The target is the Mop domain of the molybdenum import ATP-binding protein ModC from Vibrio cholerae serotype O1.

Target sequence: ASSIRNILPARIVAIEHQQPSKKSVSLKLELAPHCYLWAVVTEWAHAELALEVGMPVFAQIKGVSVAQRD

Starting minibinder sequence: SERTYRWRIGNLKFELDVPEDEPKPQVYLDDDNNLVIRFGKNTTRLPLDDLVAASGLSEEEVRERIEEMRRYVESQ

Modelled complex:
């Protein structure tokens, strides 16, 4: 069995900022043409990773996380 | 114009935007317990165990949500 089976390539197509009291940012992730998953990350992660619309990422479904991909 | 399918499995929010002139998508749980979302040439597979862990729901509830979605898409 592959140790990477729950990691999905995706692309950020929208970023929605939450209320300031929540300290989180919502990302619209394109998994395939027309197929999206909405994920929530902390404002710290958004800033640290410099997330932008258009950025290719890996989404880990088991506790949503993103990482830049080449 | 497009038809938009939105569904939730607990904390997970999915959206599929299907052009009205395209064949309808397929959404189902396969024999290997993966949620399969097919549209055109694209296939997305998500393991049931990962959906359960990420959603905050029981396995039974996740299976029920997937079946509800499958039936809805088929009725369109």
């Amino acid at each position: 069995a592959s140790s990477i089976r729950n990691i999905l390539p995706a692309r950020i197509v929208a970023i929605e900022h939450q209320q300031p009291s929540k300290k989180s940012v919502s990302l619209k992730l394109e998994l395939a043409p027309h197929c999206y998953l909405w994920a929530v990350v902390t404002e710290w992660a958004h800033a640290e990773l410099a997330l932008e619309v258009g950025m290719p990422v890996f989404a880990q479904i088991k506790g949503v996380s993103v990482a830049q991909r080449d | 114009s497009e038809r938009t399918y939105r569904w939730r499995i607990g904390n997970l929010k999915f959206e599929l935007d299907v052009p009205e002139d395209e064949p309808k998508p397929q959404v189902y749980l396969d024999d290997d317990n993966n949620l399969v979302i097919r549209f055109g040439k694209n296939t997305t597979r998500l393991p049931l165990d990962d959906l359960v862990a990420a959603s905050g729901l029981s396995e039974e509830e996740v299976r029920e949500r997937i079946e509800e979605m499958r039936r809805y898409v088929e009725s369109q």

Nothing here has been tested at the bench; the structures and all effects on binding are a model's predictions.

The first mutant, K13R+N42Y+D50M, is predicted to be slightly helpful and becomes the parent sequence. The starting design cannot be placed reliably on the target, whereas this one settles into a defined position. R13, in the binder's second strand, forms a main-chain hydrogen bond with target W38 and lies against that residue. Y42, in the fifth strand, rests on target P33, and M50, in the first helix, meets target N6 and I61. Arginine beside tryptophan, an aromatic ring on proline and methionine against isoleucine are all familiar pairings, but since they arrive together, none can be given the credit alone.

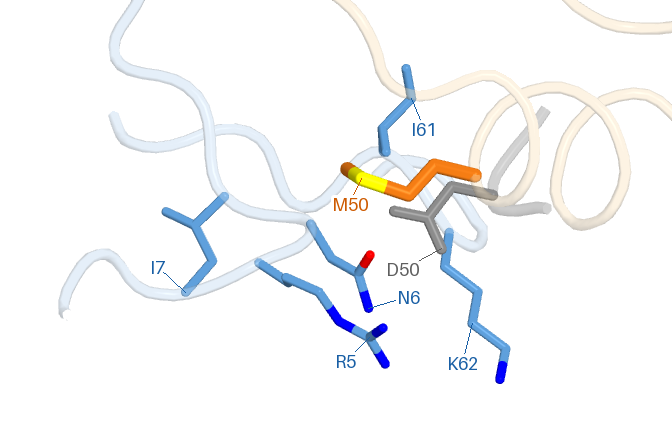
Binder substitution D50M, with the old side chain in gray, the new one in orange and target R5, N6, I7, I61 and K62 in blue. Here and below, any dashes link polar atoms that lie close in one sampled model; the description keeps to bonds found in a majority of the models.

V18I+D31K+S75Q performs about as well as the parent sequence in silico and is not kept. The sites lie in the binder's second strand, a loop and the second helix, and none holds a lasting contact with the target before or after. Binder T44 loses its contact with target L31, at no apparent cost.

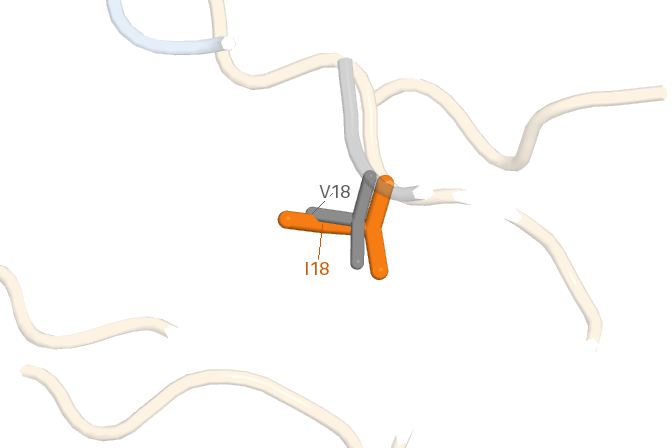
Binder substitution V18I, with no target residue near enough to be drawn.

Q26H is predicted to be harmless, but it brings no gain and the parent sequence stands. Neither glutamine nor histidine engages the target from this site in the third strand. A new contact elsewhere, between binder P47 and target R5, makes no evident difference.

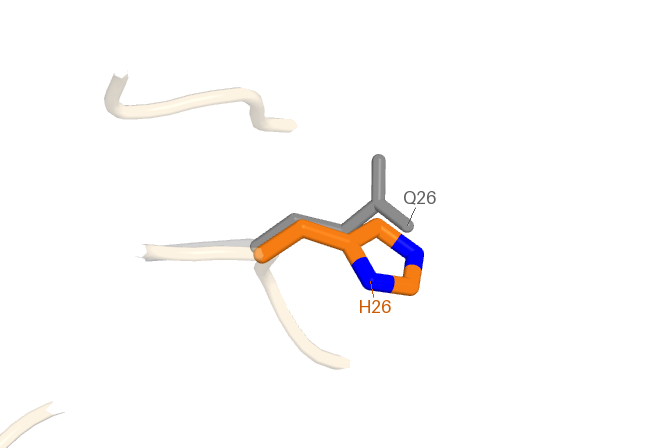
Binder substitution Q26H, with no target residue within drawing range.

E15Y underperforms in silico and is discarded. In the parent sequence, E15 of the second strand pairs its backbone with target Y36 and sits against that residue, while also forming a salt bridge to target K28 and a hydrogen bond to target W38. With tyrosine there, the binder no longer has a well-defined placement. Another ring might look attractive beside two aromatic residues, but tyrosine is bulkier and has no charge to offer the lysine, which probably makes it a poorer fit.

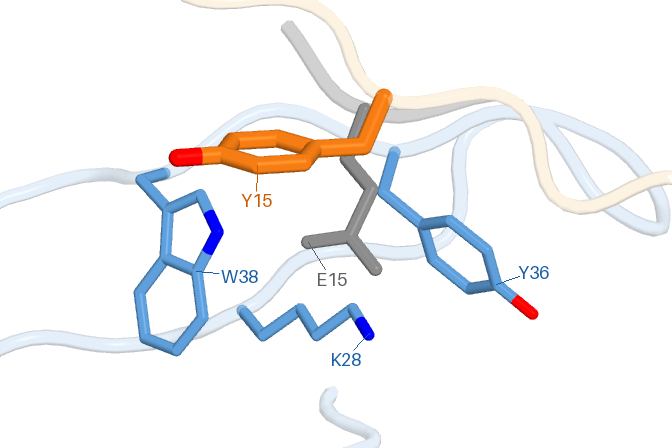
Binder substitution E15Y beside target K28, Y36 and W38.

M50I is predicted to be slightly harmful, so methionine stays. Binder M50 lies against target N6 and I61, and with isoleucine the docking becomes uncertain. Both side chains are hydrophobic, so the difference may be one of shape: isoleucine branches close to the backbone, has less reach and is somewhat less comfortable in a helix.

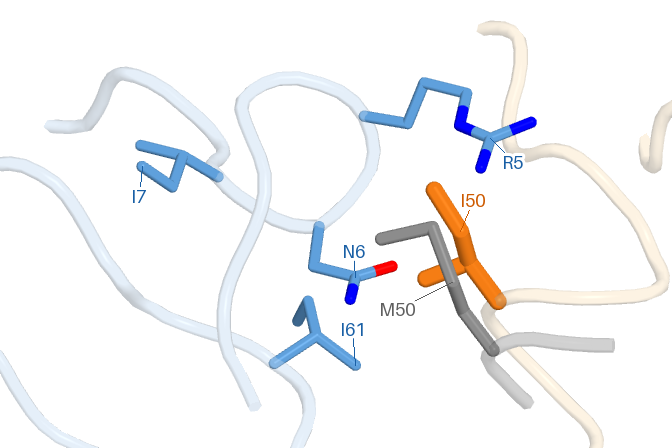
Binder substitution M50I beside target R5, N6, I7 and I61.

With I37L the prediction is essentially unchanged, and the parent sequence is retained. Either isomer touches target C35 from the binder's fourth strand, suggesting that this nonpolar contact tolerates some variation in shape. Binder Y42, T44 and P47 pick up contacts with target H34, C35 and S2, respectively, while T44 lets go of target L31, all without net benefit.

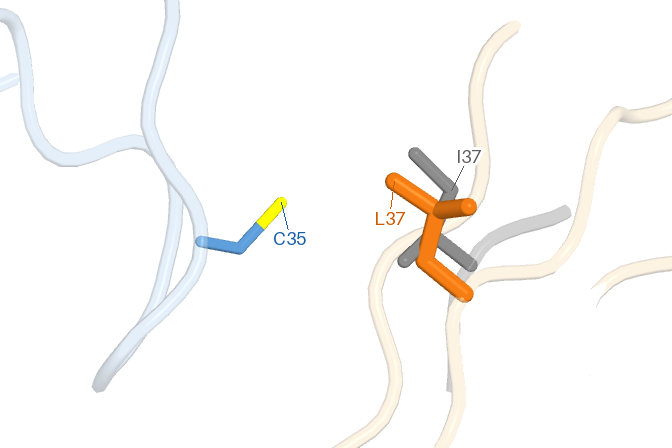
Binder substitution I37L next to target C35.

V18I+D21G outperforms the parent sequence in silico and replaces it. Neither position 18 in the second strand nor position 21 in the following loop has a persistent target contact in either design, so the contacts do not explain the gain. V18I was part of a neutral mutant earlier, which hints at the glycine, perhaps through a loop that bends more easily. D21G is not tested alone, however.

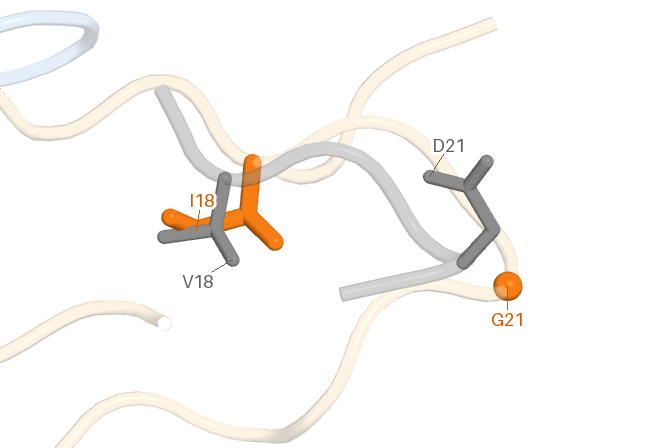
Binder substitutions V18I+D21G, with no target residue close enough to show.

N34W comes out as harmless in the prediction and is not adopted. The asparagine, in the fourth strand, has no regular partner on the target, whereas tryptophan reaches target A1. Binder R45 also meets that alanine, and binder T44 gains target C35. Chain ends are often mobile, which may be why covering one with a large ring achieves so little.

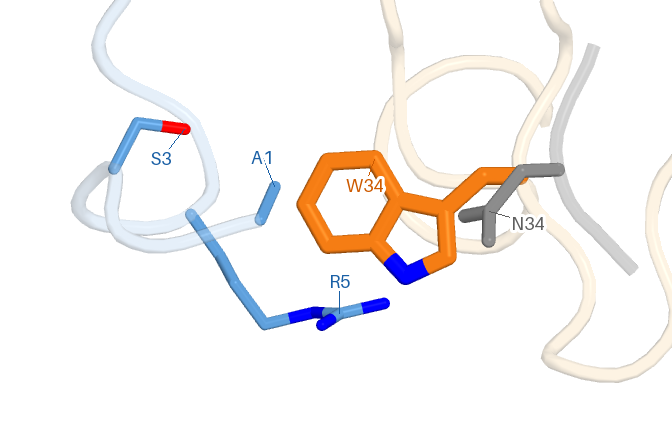
Binder substitution N34W near target A1, S3 and R5.

Q26E+M50D is level with the parent sequence in silico, so neither substitution is carried forward. Binder position 26 still makes no lasting contact. Aspartate at 50 stays against target I61 and exchanges target N6 for K62. Around it, binder L46 gains target I61 as binder A54 loses it, and binder A53 meets target K62. The patch seems able to rearrange around an acid, possibly helped by the nearby lysine, although no salt bridge is seen. Methionine is evidently not indispensable in this setting.

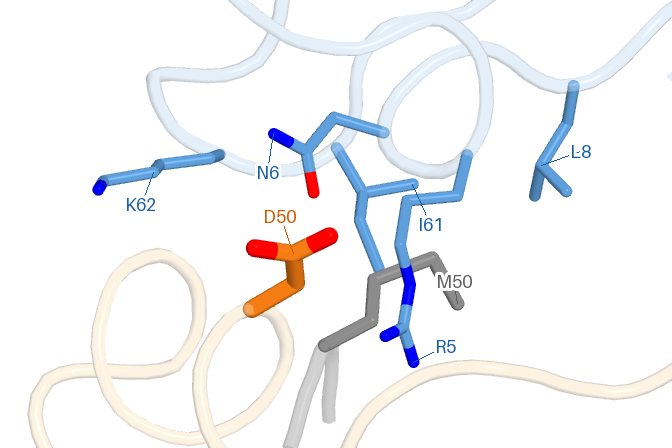
Binder substitution M50D among target R5, N6, L8, I61 and K62.

Y42N+T44V+M50D is predicted to be harmful and is set aside. Binder position 42 gives up its ring contact with target P33 and touches target A32 instead. Valine at 44, like threonine, only grazes target L31, A32 and C35, and binder D50 again lies by target I61 and K62. The second strand changes too: E15 loses its hydrogen bond to target W38, and D17 loses both its salt bridge to target K28 and its contact with target Y36. New interactions, from binder E2, R13 and F39 to target H34, E16 and C35 respectively, do not compensate. Since M50D was tolerated just before, loss of the tyrosine is a reasonable suspect, though it is not isolated.

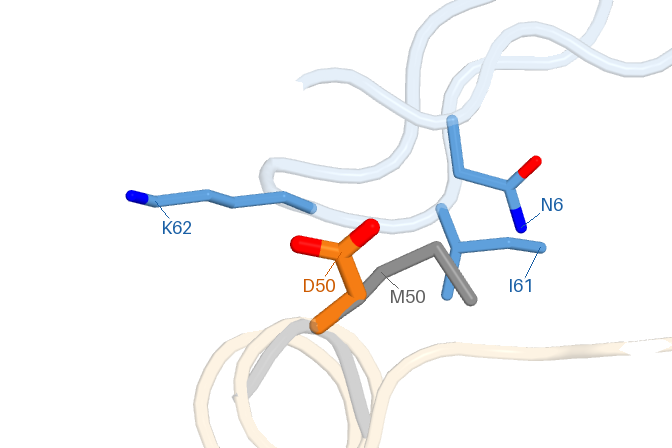
Binder substitution M50D near target N6, I61 and K62, with the old binder superimposed on the new pose.

D31K+N33D+S75Q slightly outperforms in silico and becomes the parent sequence. These binder positions have no stable contact with the target before or after, so the interface offers no direct explanation. D31K and S75Q appeared in an earlier neutral mutant, and the difference could come from N33D in the fourth strand or from the changed background.

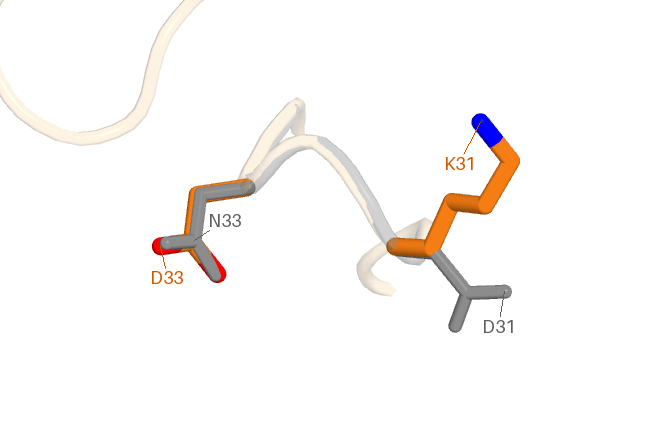
Binder substitutions D31K+N33D, with no target residue near enough to appear.

For F39R+M50D the predicted effect is harmful, and the mutant is dropped. Binder F39, in the fourth strand, leans on target H34. Arginine preserves that contact and adds a hydrogen bond to the backbone of target P33. At binder position 50, methionine now touches target N6, L8 and I61, and aspartate fails to keep L8. Binder A53 gains target K62, but the second strand loses the links from E15 to target W38, L16 to target H34 and D17 to target K28. Placing two charges where nonpolar side chains sat may unsettle the interface more than a new hydrogen bond can repay.

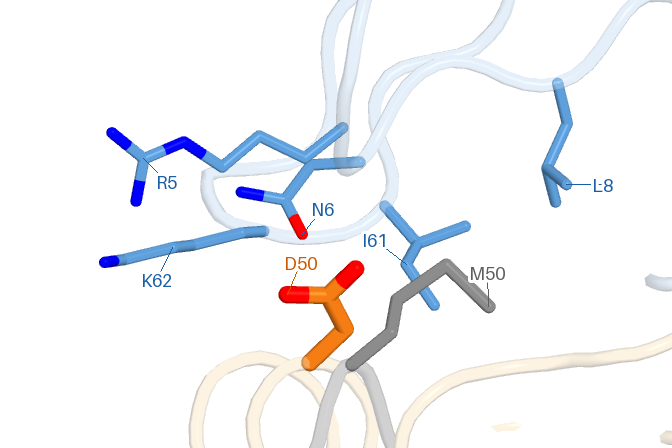
Binder substitution M50D with target R5, N6, L8, I61 and K62 around it.

R13N+I37N+Y42I underperforms by a wide margin in silico and is rejected. In the parent sequence, these residues meet target W38, C35 and P33, respectively, from three different strands; the mutant has no dependable binding mode. Asparagine can still make backbone hydrogen bonds at 13, but it offers the tryptophan much less surface. At 37 it puts an amide where isoleucine and leucine both served, and position 42 loses its ring. The large effect plausibly reflects weakening several supports at once.

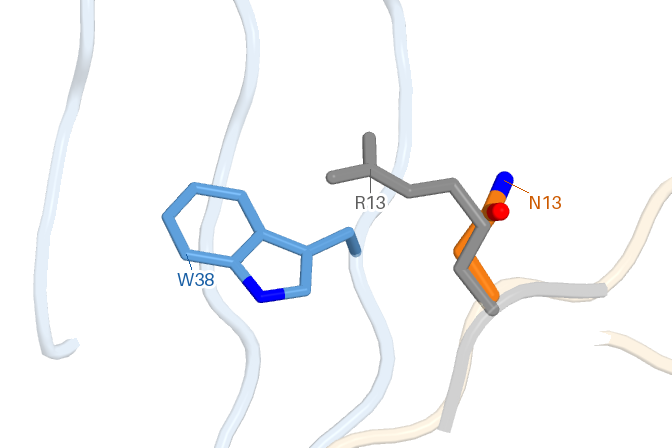
Binder substitution R13N beside target W38.

F39S+Y42V is predicted to be harmful, leaving the parent sequence in place. Serine at 39 does not maintain the phenylalanine's contact with target H34, while valine at 42 still touches target P33 and adds A32. Binder L16, T44 and M50 also lose target H34, L31 and N6, respectively. Two small side chains probably cover the target's P33 and H34 loop less well than two rings, though their separate costs are unknown.

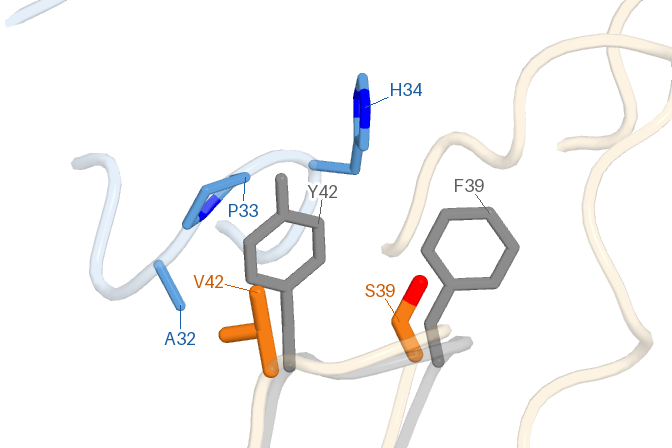
Binder substitutions F39S+Y42V facing target A32, P33 and H34.

W7Q is predicted to be helpful and is taken into the parent sequence. Neither residue has a sustained target contact from this site in the first strand. Indeed, binder E15 no longer nestles against target Y36, binder L16 leaves target H34, and the salt bridge from binder D17 to target K28 disappears. The contacts do not account for the improvement, which might arise within the binder's own fold. The result also cautions against blaming earlier setbacks on that salt bridge alone.

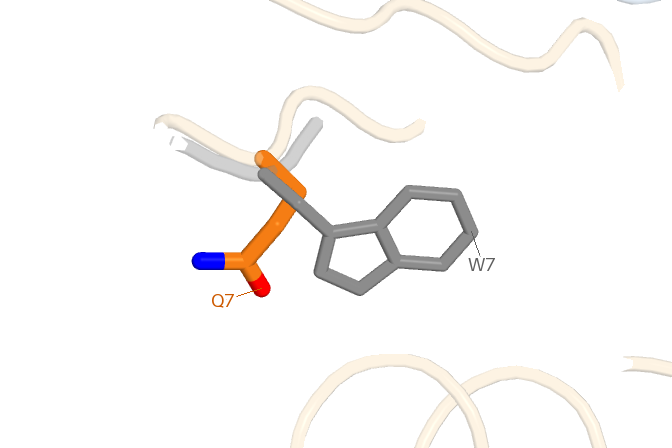
Binder substitution W7Q, with no target residue close enough to include.

L16Y+D17H+F39S roughly matches the parent sequence in silico and is not retained. Tyrosine at 16 contacts target C35 as leucine did. Histidine at 17 keeps the main-chain pairing with target H34 and the contact with target Y36, losing a further hydrogen bond to H34 but making one to target K28. This time serine at 39 stays against target H34 and hydrogen-bonds to it, while binder N11, E15 and Y42 gain contacts with target V66, W38 and H34, respectively. The ring at 39 can thus be spared in this combination, perhaps because Y42 remains to cover the loop.

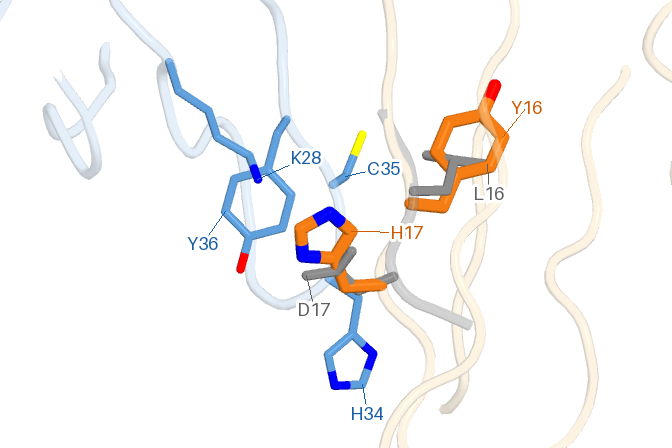
Binder substitutions L16Y+D17H alongside target K28, H34, C35 and Y36.

The best design is therefore the parent sequence reached with W7Q, which differs from the start by W7Q+K13R+V18I+D21G+D31K+N33D+N42Y+D50M+S75Q. It far outperforms the starting design in silico, although its interface is predicted with only moderate confidence.

Final sequence: SERTYRQRIGNLRFELDIPEGEPKPQVYLDKDDNLVIRFGKYTTRLPLDMLVAASGLSEEEVRERIEEMRRYVEQQ

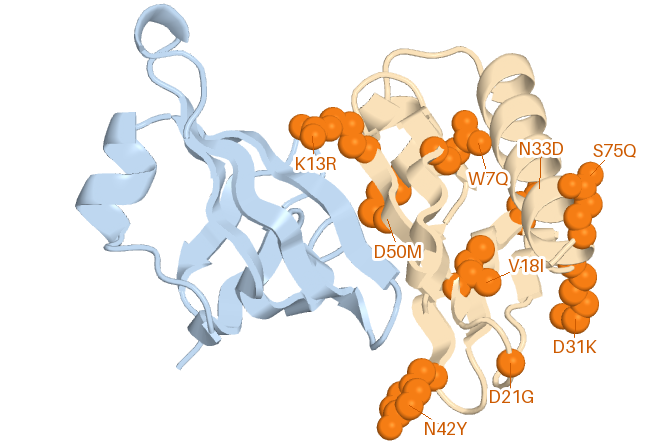
The whole final complex, with the target in pale blue, the binder in pale orange and the side chains that differ from the start as orange spheres.

Against this target, the predictions favor a binder that lays a strand alongside the target's own, with binder R13, E15 and D17 pairing through the backbone with target W38, Y36 and H34. The preferred side chains appear to be a long one at 13, to lie against the tryptophan, and glutamate at 15, to reach target K28 and W38. Position 17 can take histidine as well as aspartate, at least in combination. Between them, hydrophobic binder residues L12 and F14 cover target L37, and binder L16 covers target C35, joined by an aliphatic side chain, isoleucine or leucine, at binder position 37.

Around that strand, the predictions favor tyrosine at binder position 42 against target P33, with the more replaceable F39 against target H34, which binder E2 and P19 also contact. Binder T44 and L46 extend the surface over target L31 and L8, and binder M50 and A54 meet target I61. Methionine is the safest choice at 50, where isoleucine is slightly worse and aspartate is tolerated in only one of three combinations. The changes to avoid are tyrosine at 15, charges at 39 and 50 together, and combinations that remove the ring at 42, especially with asparagines at 13 and 37. Extra peripheral contacts bring little, whereas several predicted gains come from binder positions with no lasting target contact, so those deserve attention too.